# Antibody Fv designs against a Bacillaceae helix-turn-helix transcriptional regulator

Target sequence: MIIKAKLNEFTSTRIKKGFSQRGLGRAANLSGALINQIESNDRNPSPESAKKICDVLQVNFDDIFFTESVCKSEQEKQII

Starting Fv sequence: VH: QVHLVQSGAEVKKPGASVKVSCKASGYTFTRHNMHWVRQAPGQRLEWMGWIYPYQDVARYSQKFQDRVTITRDTSASTAYMELSSLRSEDTAVYYCALGIRPGSNFYLRIWGQGTMVTVSS VL: DIVMTQSPDSLAVSLGERATINCKSSQNLLDDSIGENLLAWYQQKPGQPPKLLFYWASTRASGVPDRFSGSGSGTDFTLTISSLQAEDVAVYYCHQVLIQPSTFGGGTKVEIK

Co-folded model of the target and the binder:
Amino acid sequence: MIIKAKLNEFTSTRIKKGFSQRGLGRAANLSGALINQIESNDRNPSPESAKKICDVLQVNFDDIFFTESVCKSEQEKQII
Amino acid sequence: QVHLVQSGAEVKKPGASVKVSCKASGYTFTRHNMHWVRQAPGQRLEWMGWIYPYQDVARYSQKFQDRVTITRDTSASTAYMELSSLRSEDTAVYYCALGIRPGSNFYLRIWGQGTMVTVSS
Amino acid sequence: DIVMTQSPDSLAVSLGERATINCKSSQNLLDDSIGENLLAWYQQKPGQPPKLLFYWASTRASGVPDRFSGSGSGTDFTLTISSLQAEDVAVYYCHQVLIQPSTFGGGTKVEIK
């Protein structure tokens, strides 16, 4: 199982809550680069990172994320 | 093996549109962003945008946002880039490119062969 | 946007000699969460698409000869060809991938002197 952002929902929620990517990163104790990469489908967040983001944005996981089943080798390629 | 095969060269007049195709094979088309990058003669590489086929979400360079549309057909494993209101300065080779490997969708390992688009009177 | 500046614009080097290409970014490219600089190098020969040489600044892509090396960190990066070969005549580009929109340097043309 890997976590992916719902790209439009994630970006819209972040902007409507008044966060830049760097600002959301600071608020969640994550890098701004990680937020950018999540919104670009470049990196899959860990469960911990996803929770931190949801807590800061005050939304449920399913509002901005979904999970996807992948083979073990594909999962290792996409998780940082 | 992963391959990207682009449509053939195009000659267009100013004010027209062009639609370049990029057929992908050898990987799960929907899981990876497809990038479009152009290069005018003698000029640097210029990123235009990407599409994430699974969600049908495209993002564009601010320079091109008003004129470019990136789309896909998942049943054909094909991405498309359409550039409208063509000008002579849009004469360039247009590439599709793909990042497949851990670490980034932007480390563009796989490139199409390029499509020359010439805009002239 | 992160501005990428390459130097020199062109470089003429004798066969077997060292070629050094510099790239400077307007922002630090170190990604603290993974400890890597998110910079790539590409080689482009006439009439061909670019070929990825390095990612994470210094990690060699498959099939890239040992005479090539990537180094640097933060804002200053270097691509080095230790012993220039005839087939190394190309334009070389750096590319930052830390922050979308990703951006390329202006290129460095390497020629035989």

The starting Fv covers a site centered on target Ser40 and Asn41. Heavy CDR-H2 lies against target Ala5 to Asn8 and Phe66, CDR-H3 meets the loop at target Asp42, and the light chain reaches target Arg43 and the helix bearing Ala33, Asn36 and Gln37.

All structures and binding effects here are computed predictions, not experimental measurements. Numbering is sequential along each chain. Antibody residues are labeled heavy or light, and all others belong to the target. Each design is compared with the parent, the best sequence so far.

Design 1. Changing heavy tyrosine 52 to alanine and light isoleucine 99 to asparagine is predicted to destabilize the complex. Heavy Tyr52 packs against Leu7 and Asn41, which alanine hardly reaches. Light Ile99 rests on Ala33 and Asn36, whereas asparagine only grazes Asn36. Both edits remove nonpolar packing, so either could be responsible.

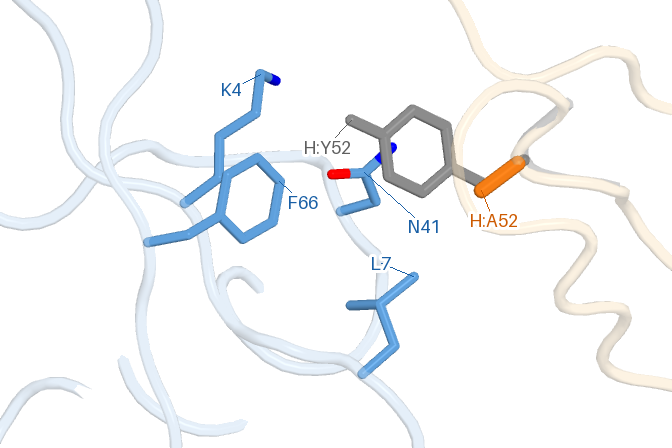
Heavy tyrosine 52 to alanine near target Leu7 and Asn41, with the old side chain gray, the new one orange and target residues blue. Only one of the repeated predictions is pictured each time, with dashes for its possible hydrogen bonds; the text goes by what most predictions agree on, which may be fewer bonds.

Design 2. Heavy glutamine 55 to tryptophan is predicted to destabilize the complex greatly. The glutamine hydrogen bonds to the backbone of Ala5 and Leu7 and lies against Lys6. Tryptophan packs on Phe66 instead, the Fv shifts, and heavy Asn105 gains a hydrogen bond to Asp42. A slim amide, able to donate and accept hydrogen bonds, probably suits this exposed backbone better than a bulky ring.

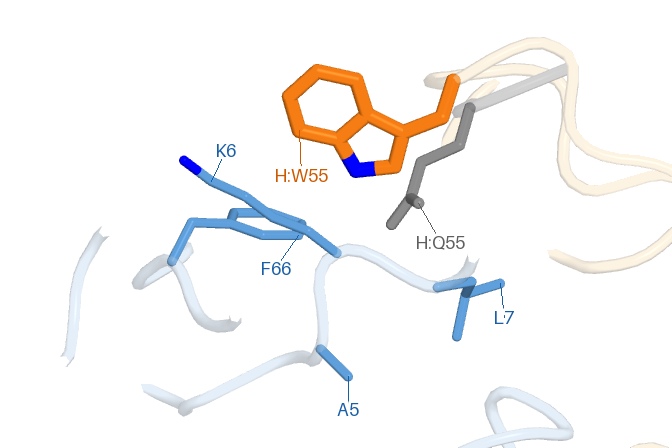
Heavy glutamine 55 to tryptophan, with target Ala5, Lys6, Leu7 and Phe66.

Design 3. Heavy asparagine 33 to glutamine, together with heavy tyrosine 54 to isoleucine, is predicted to destabilize the complex. Glutamine preserves the hydrogen bonds to Asn41 and the Ser40 backbone and adds packing on Asn41, while heavy Arg59 gains a bond to Thr11. Isoleucine loses the tyrosine's contact with Phe66. That lost aromatic packing is the likelier cause, though neither edit is tested alone.

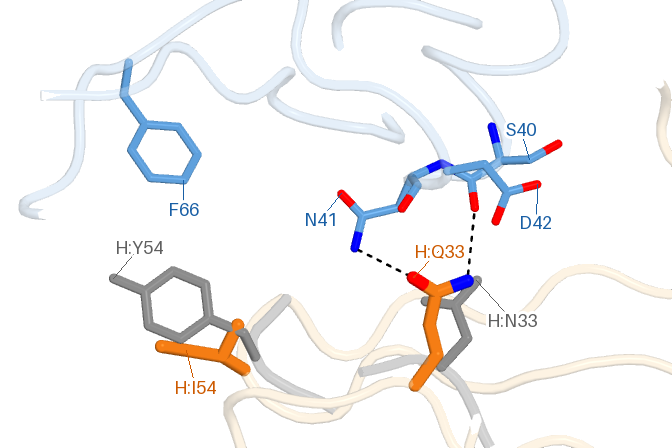
Heavy asparagine 33 to glutamine and tyrosine 54 to isoleucine, with target Ser40, Asn41 and Phe66.

Design 4. With heavy tyrosine 52 changed to arginine, the prediction is a much less stable complex. The tyrosine packs on Leu7 and Asn41, but the arginine variant cannot be placed reliably on the target, so its contacts are unknown. A flexible, charged side chain is plausibly a poor substitute for a ring beside leucine.

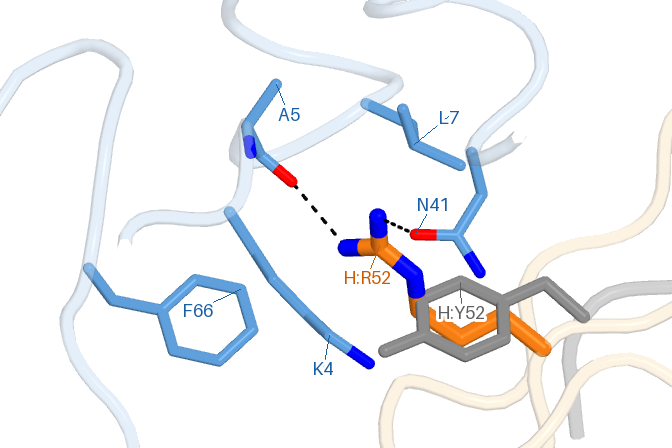
Heavy tyrosine 52 to arginine, with target Lys4, Leu7 and Asn41.

Design 5. Heavy asparagine 33 to histidine is predicted to destabilize the complex severely. Asparagine bonds to Asn41 and the Ser40 backbone, and the histidine variant has no dependable binding orientation. Since glutamine retains those bonds in design 3, the difficulty may be the ring's shape and rigidity more than added length.

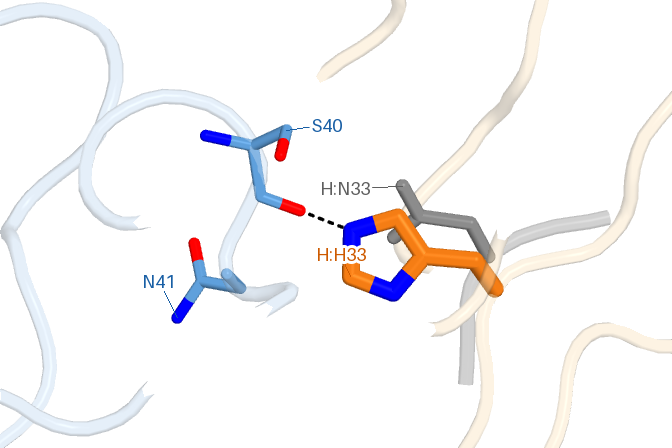
Heavy asparagine 33 to histidine, with target Ser40 and Asn41.

Design 6. Light valine 97 to leucine leaves predicted stability about the same. Neither side chain at this CDR-L3 position makes lasting contact with the target, which fits the lack of effect. The parent keeps valine.

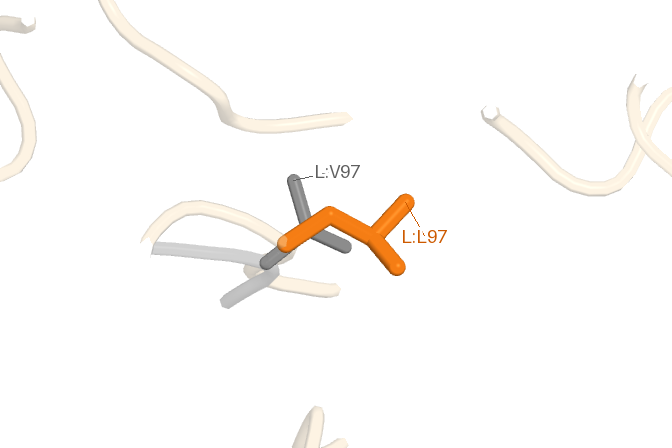
Light valine 97 to leucine, with no target residue close enough to draw.

Design 7. Changing heavy asparagine 105 to leucine has little predicted effect on stability. Asparagine hydrogen bonds to the Asn41 backbone and packs on Asp42, while leucine only brushes these residues. Light Ile99 also loses contact with Ala33. The asparagine's contacts apparently bring little net benefit, but the edit is not kept.

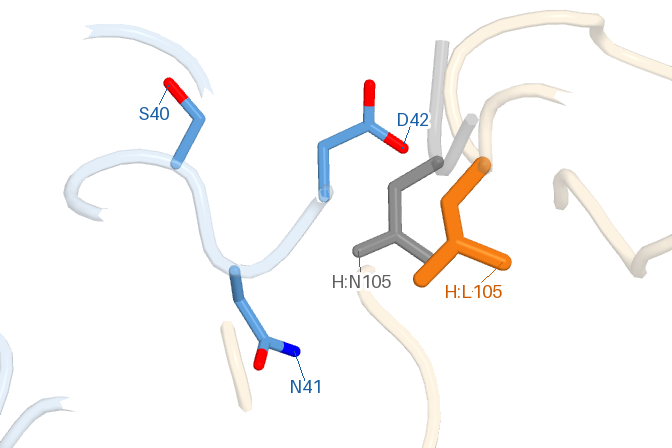
Heavy asparagine 105 to leucine, with target Asn41 and Asp42.

Design 8. Heavy proline 102 to glutamine is predicted neither to stabilize nor to destabilize the complex appreciably. Proline rests against Lys77, whereas glutamine packs and hydrogen bonds with Asn44. Light Gln100 also gains packing on Ser40. The exchange seems roughly even, and proline stays.

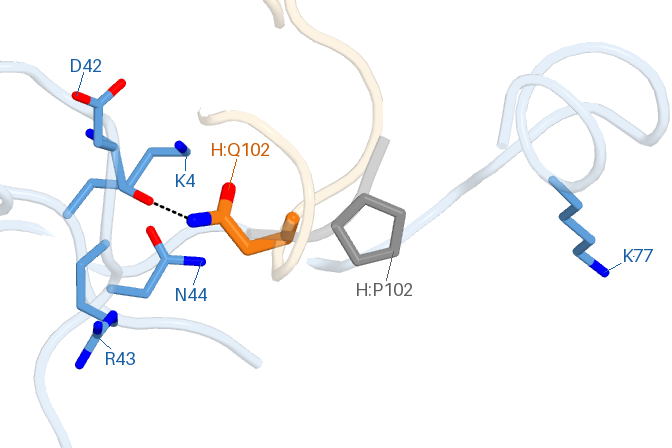
Heavy proline 102 to glutamine, with target Asn44 and Lys77.

Design 9. Light serine 33 to arginine leaves the modelled complex about as stable as the parent. This CDR-L1 serine hydrogen bonds to Arg43. The longer arginine instead packs on Leu34 and bonds to Ser49, perhaps making up for the lost contact. The parent is unchanged.

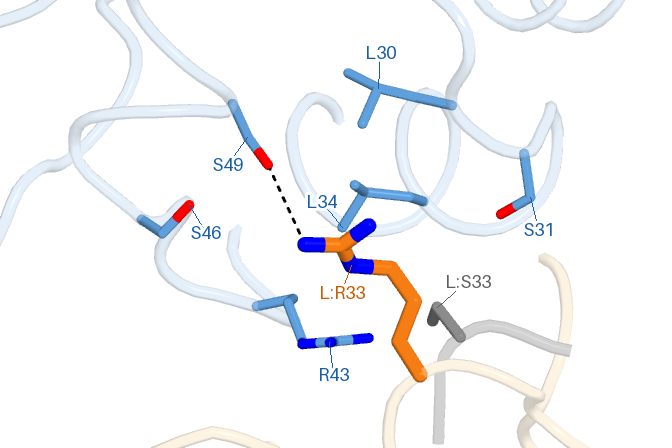
Light serine 33 to arginine, with target Leu34, Arg43 and Ser49.

Design 10. Heavy proline 102 to arginine and heavy serine 104 to threonine are together predicted to destabilize the complex. Position 102 trades Lys77 for packing on Ile2, bringing a positive charge close to Lys4. Threonine, like serine, only skims Asp42. Heavy Gly103 gains a backbone bond to Asp42, but light Leu98 and Ile99 lose their packing on the Ala33 helix. Charge repulsion and lost packing may both contribute, and the edits cannot be judged separately.

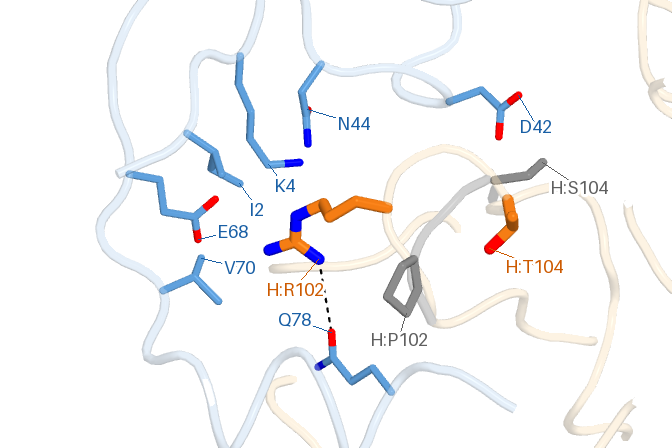
Heavy proline 102 to arginine and serine 104 to threonine, with target Ile2, Lys4 and Asp42 and the old binder overlaid on the new pose.

Design 11. Pairing heavy tryptophan 50 to glutamine with heavy proline 102 to tyrosine is predicted to destabilize the complex. Glutamine replaces the ring's packing on Leu7 and Ser40 with a bond to the Ser40 backbone, and tyrosine gives up Lys77 without finding a steady partner. Heavy Arg31 and Asn33 gain contacts, but heavy Val57 and Arg59 lose Asn8, and light Ile99 loses Asn36. Removing the ring from Leu7 is a plausible cause, though it is not isolated.

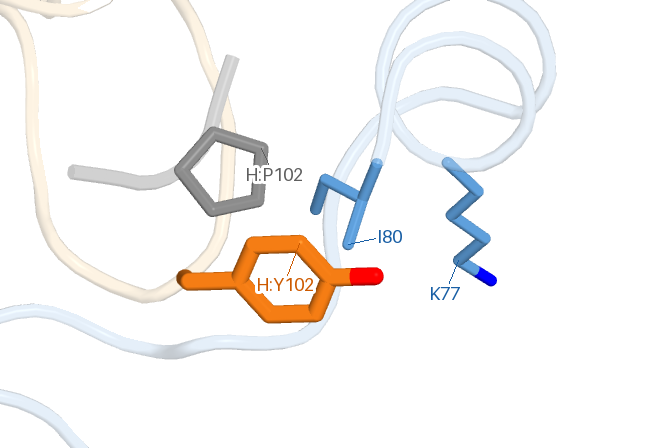
Heavy proline 102 to tyrosine, with target Lys77 and Ile80.

Design 12. Light leucine 98 to tyrosine is predicted to stabilize the complex. Tyrosine keeps the packing on Ala33, and its backbone adds a hydrogen bond to Gln37. The Fv shifts, with heavy Arg59 gaining bonds to Thr11 and the Leu7 backbone, and heavy Asn105 to Asp42. The heavy Arg31 salt bridge to Glu68 and the light Asp31 bond to Gln37 are lost. The larger ring may help by reseating the Fv against the helix. This design becomes the parent.

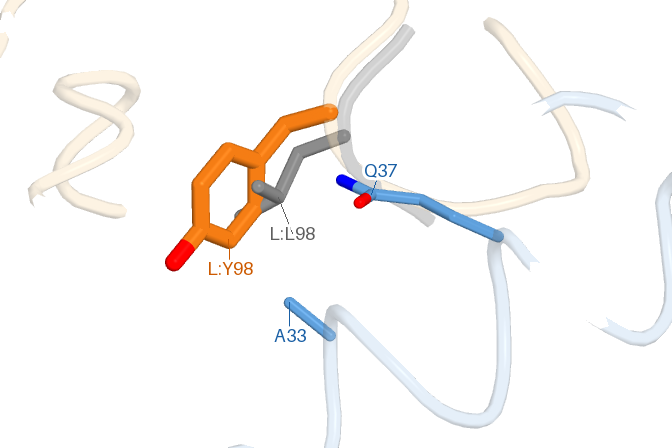
Light leucine 98 to tyrosine, with target Ala33 and Gln37.

Design 13. Heavy tryptophan 50 to threonine, combined with heavy tyrosine 54 to tryptophan, is predicted to destabilize the complex greatly. Threonine loses Leu7 and Ser40, while the new tryptophan still packs on Phe66. As the Fv moves, heavy Tyr52 picks up Ser40 and heavy Gln55 packs on Leu7. However, heavy Asn33 loses its bond to Ser40, and heavy Ser104 and Asn105 lose bonds to Asp42. As in design 11, suspicion falls on the missing ring at 50, though the second edit may contribute.

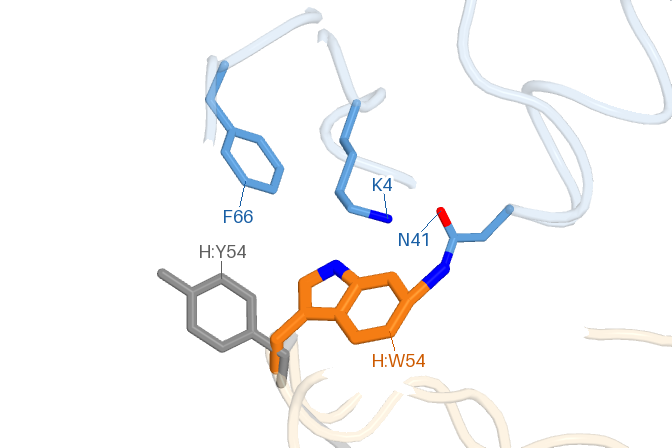
Heavy tyrosine 54 to tryptophan, with target Lys4, Asn41 and Phe66.

Design 14. Heavy asparagine 105 to glycine is predicted to stabilize the complex. The parent's asparagine bonds to Asp42 and the Asn41 backbone, while glycine makes only a backbone-to-backbone bond with Asp42. The Fv shifts again: heavy Arg101 packs on Asp42 and Arg43, heavy Tyr52 bonds to Lys4, and heavy Ser104 releases Asp42. Leucine here is neutral on the earlier parent, so the gain may come from the room and flexibility that glycine gives CDR-H3. The edit is carried forward.

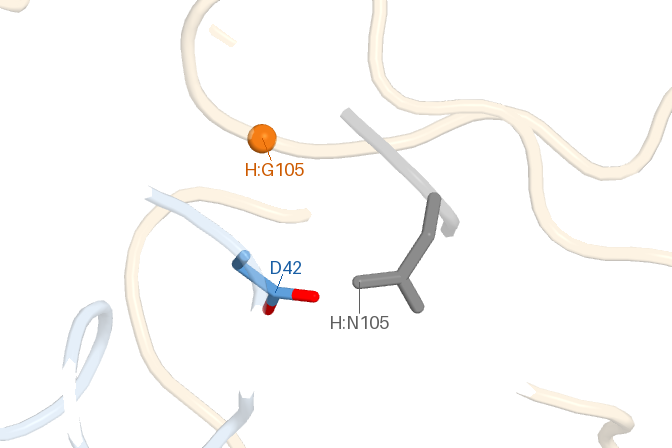
Heavy asparagine 105 to glycine, with target Asp42 and the old binder overlaid on the new pose.

Design 15. Heavy glycine 26 to alanine and light leucine 38 to proline are together predicted to stabilize the complex. Alanine brushes Gln75, where glycine has no steady contact, and proline gives up leucine's faint contact with Gln37. The heavy Gly103 backbone gains a bond to Arg43, while heavy Arg101 loses its packing on Arg43 and heavy Gly105 its bond to Asp42. These contacts do not explain the gain. Both edits restrict the backbone and might steady their loops, but neither can be credited alone. Both enter the parent.

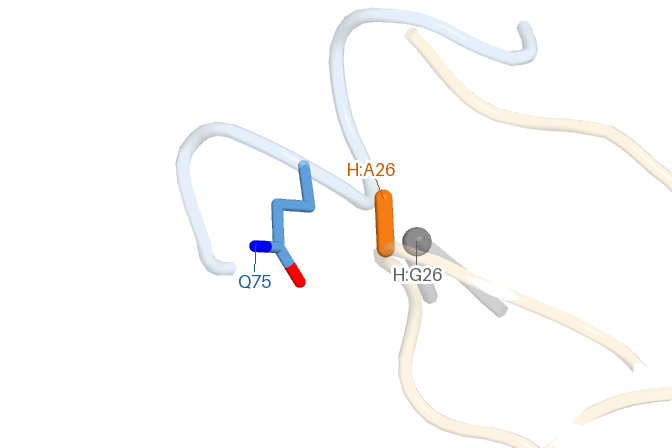
Heavy glycine 26 to alanine, with target Gln75.

Design 16. Light isoleucine 34 to valine makes little difference to predicted stability. Both side chains only graze Arg43, so losing a methyl group probably costs little. Packing appears between heavy Ile110 and Ile79, but the edit is not kept.

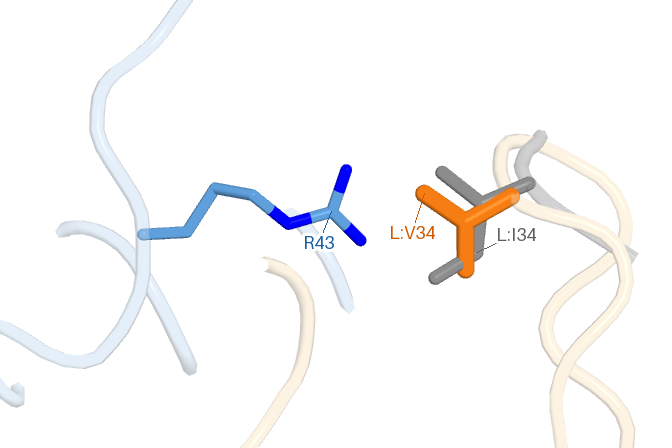
Light isoleucine 34 to valine, with target Arg43.

## Final design

Design 15 is the best overall, with a confidently modelled interface and a complex predicted to be far more stable than the starting one. It carries heavy Ala26 and Gly105 and light Pro38 and Tyr98.

Final Fv sequence: VH: QVHLVQSGAEVKKPGASVKVSCKASAYTFTRHNMHWVRQAPGQRLEWMGWIYPYQDVARYSQKFQDRVTITRDTSASTAYMELSSLRSEDTAVYYCALGIRPGSGFYLRIWGQGTMVTVSS VL: DIVMTQSPDSLAVSLGERATINCKSSQNLLDDSIGENPLAWYQQKPGQPPKLLFYWASTRASGVPDRFSGSGSGTDFTLTISSLQAEDVAVYYCHQVYIQPSTFGGGTKVEIK

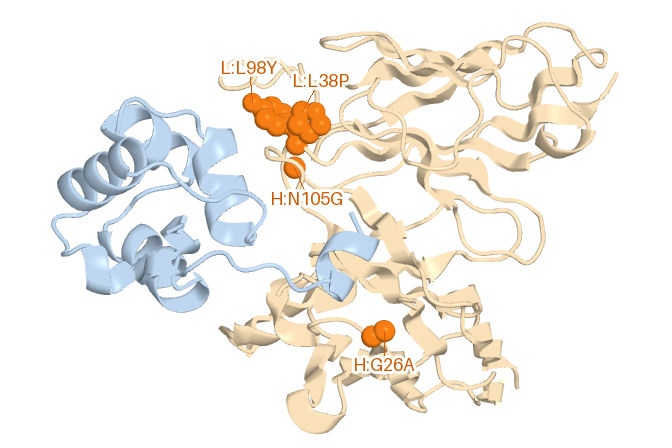
The final complex, with the target pale blue, the Fv pale orange and side chains that differ from the start as orange spheres.

## What the target wants

The predictions favor aromatic rings at heavy 50 and 52 against Leu7, and at heavy 54 against Phe66, although only position 52 is tested alone. They favor amides beside exposed target backbone: heavy Asn33 at Ser40 and Asn41, and heavy Gln55 at Ala5 and Leu7. On the Ala33 helix, they prefer tyrosine to leucine at light 98, with nonpolar light Ile99 alongside. Near Asp42, glycine is preferred at heavy 105.

In the final model, heavy Arg59 bonds to Asn8 and Thr11, heavy Arg101 to Asn41 and Asn44, and light Asp31 pairs with Arg43. Heavy Val2, His32 and Ile100 pack on Ile79 in the target's C-terminal helix. No design edits these positions, so their importance is inferred from contacts alone.

The predictions argue against histidine at heavy 33, tryptophan at heavy 55 and arginine at heavy 52. Less firmly, they disfavor smaller polar residues at heavy 50 and a positive charge at heavy 102 near Lys4. Extra hydrogen bonds alone do not ensure a more stable predicted complex.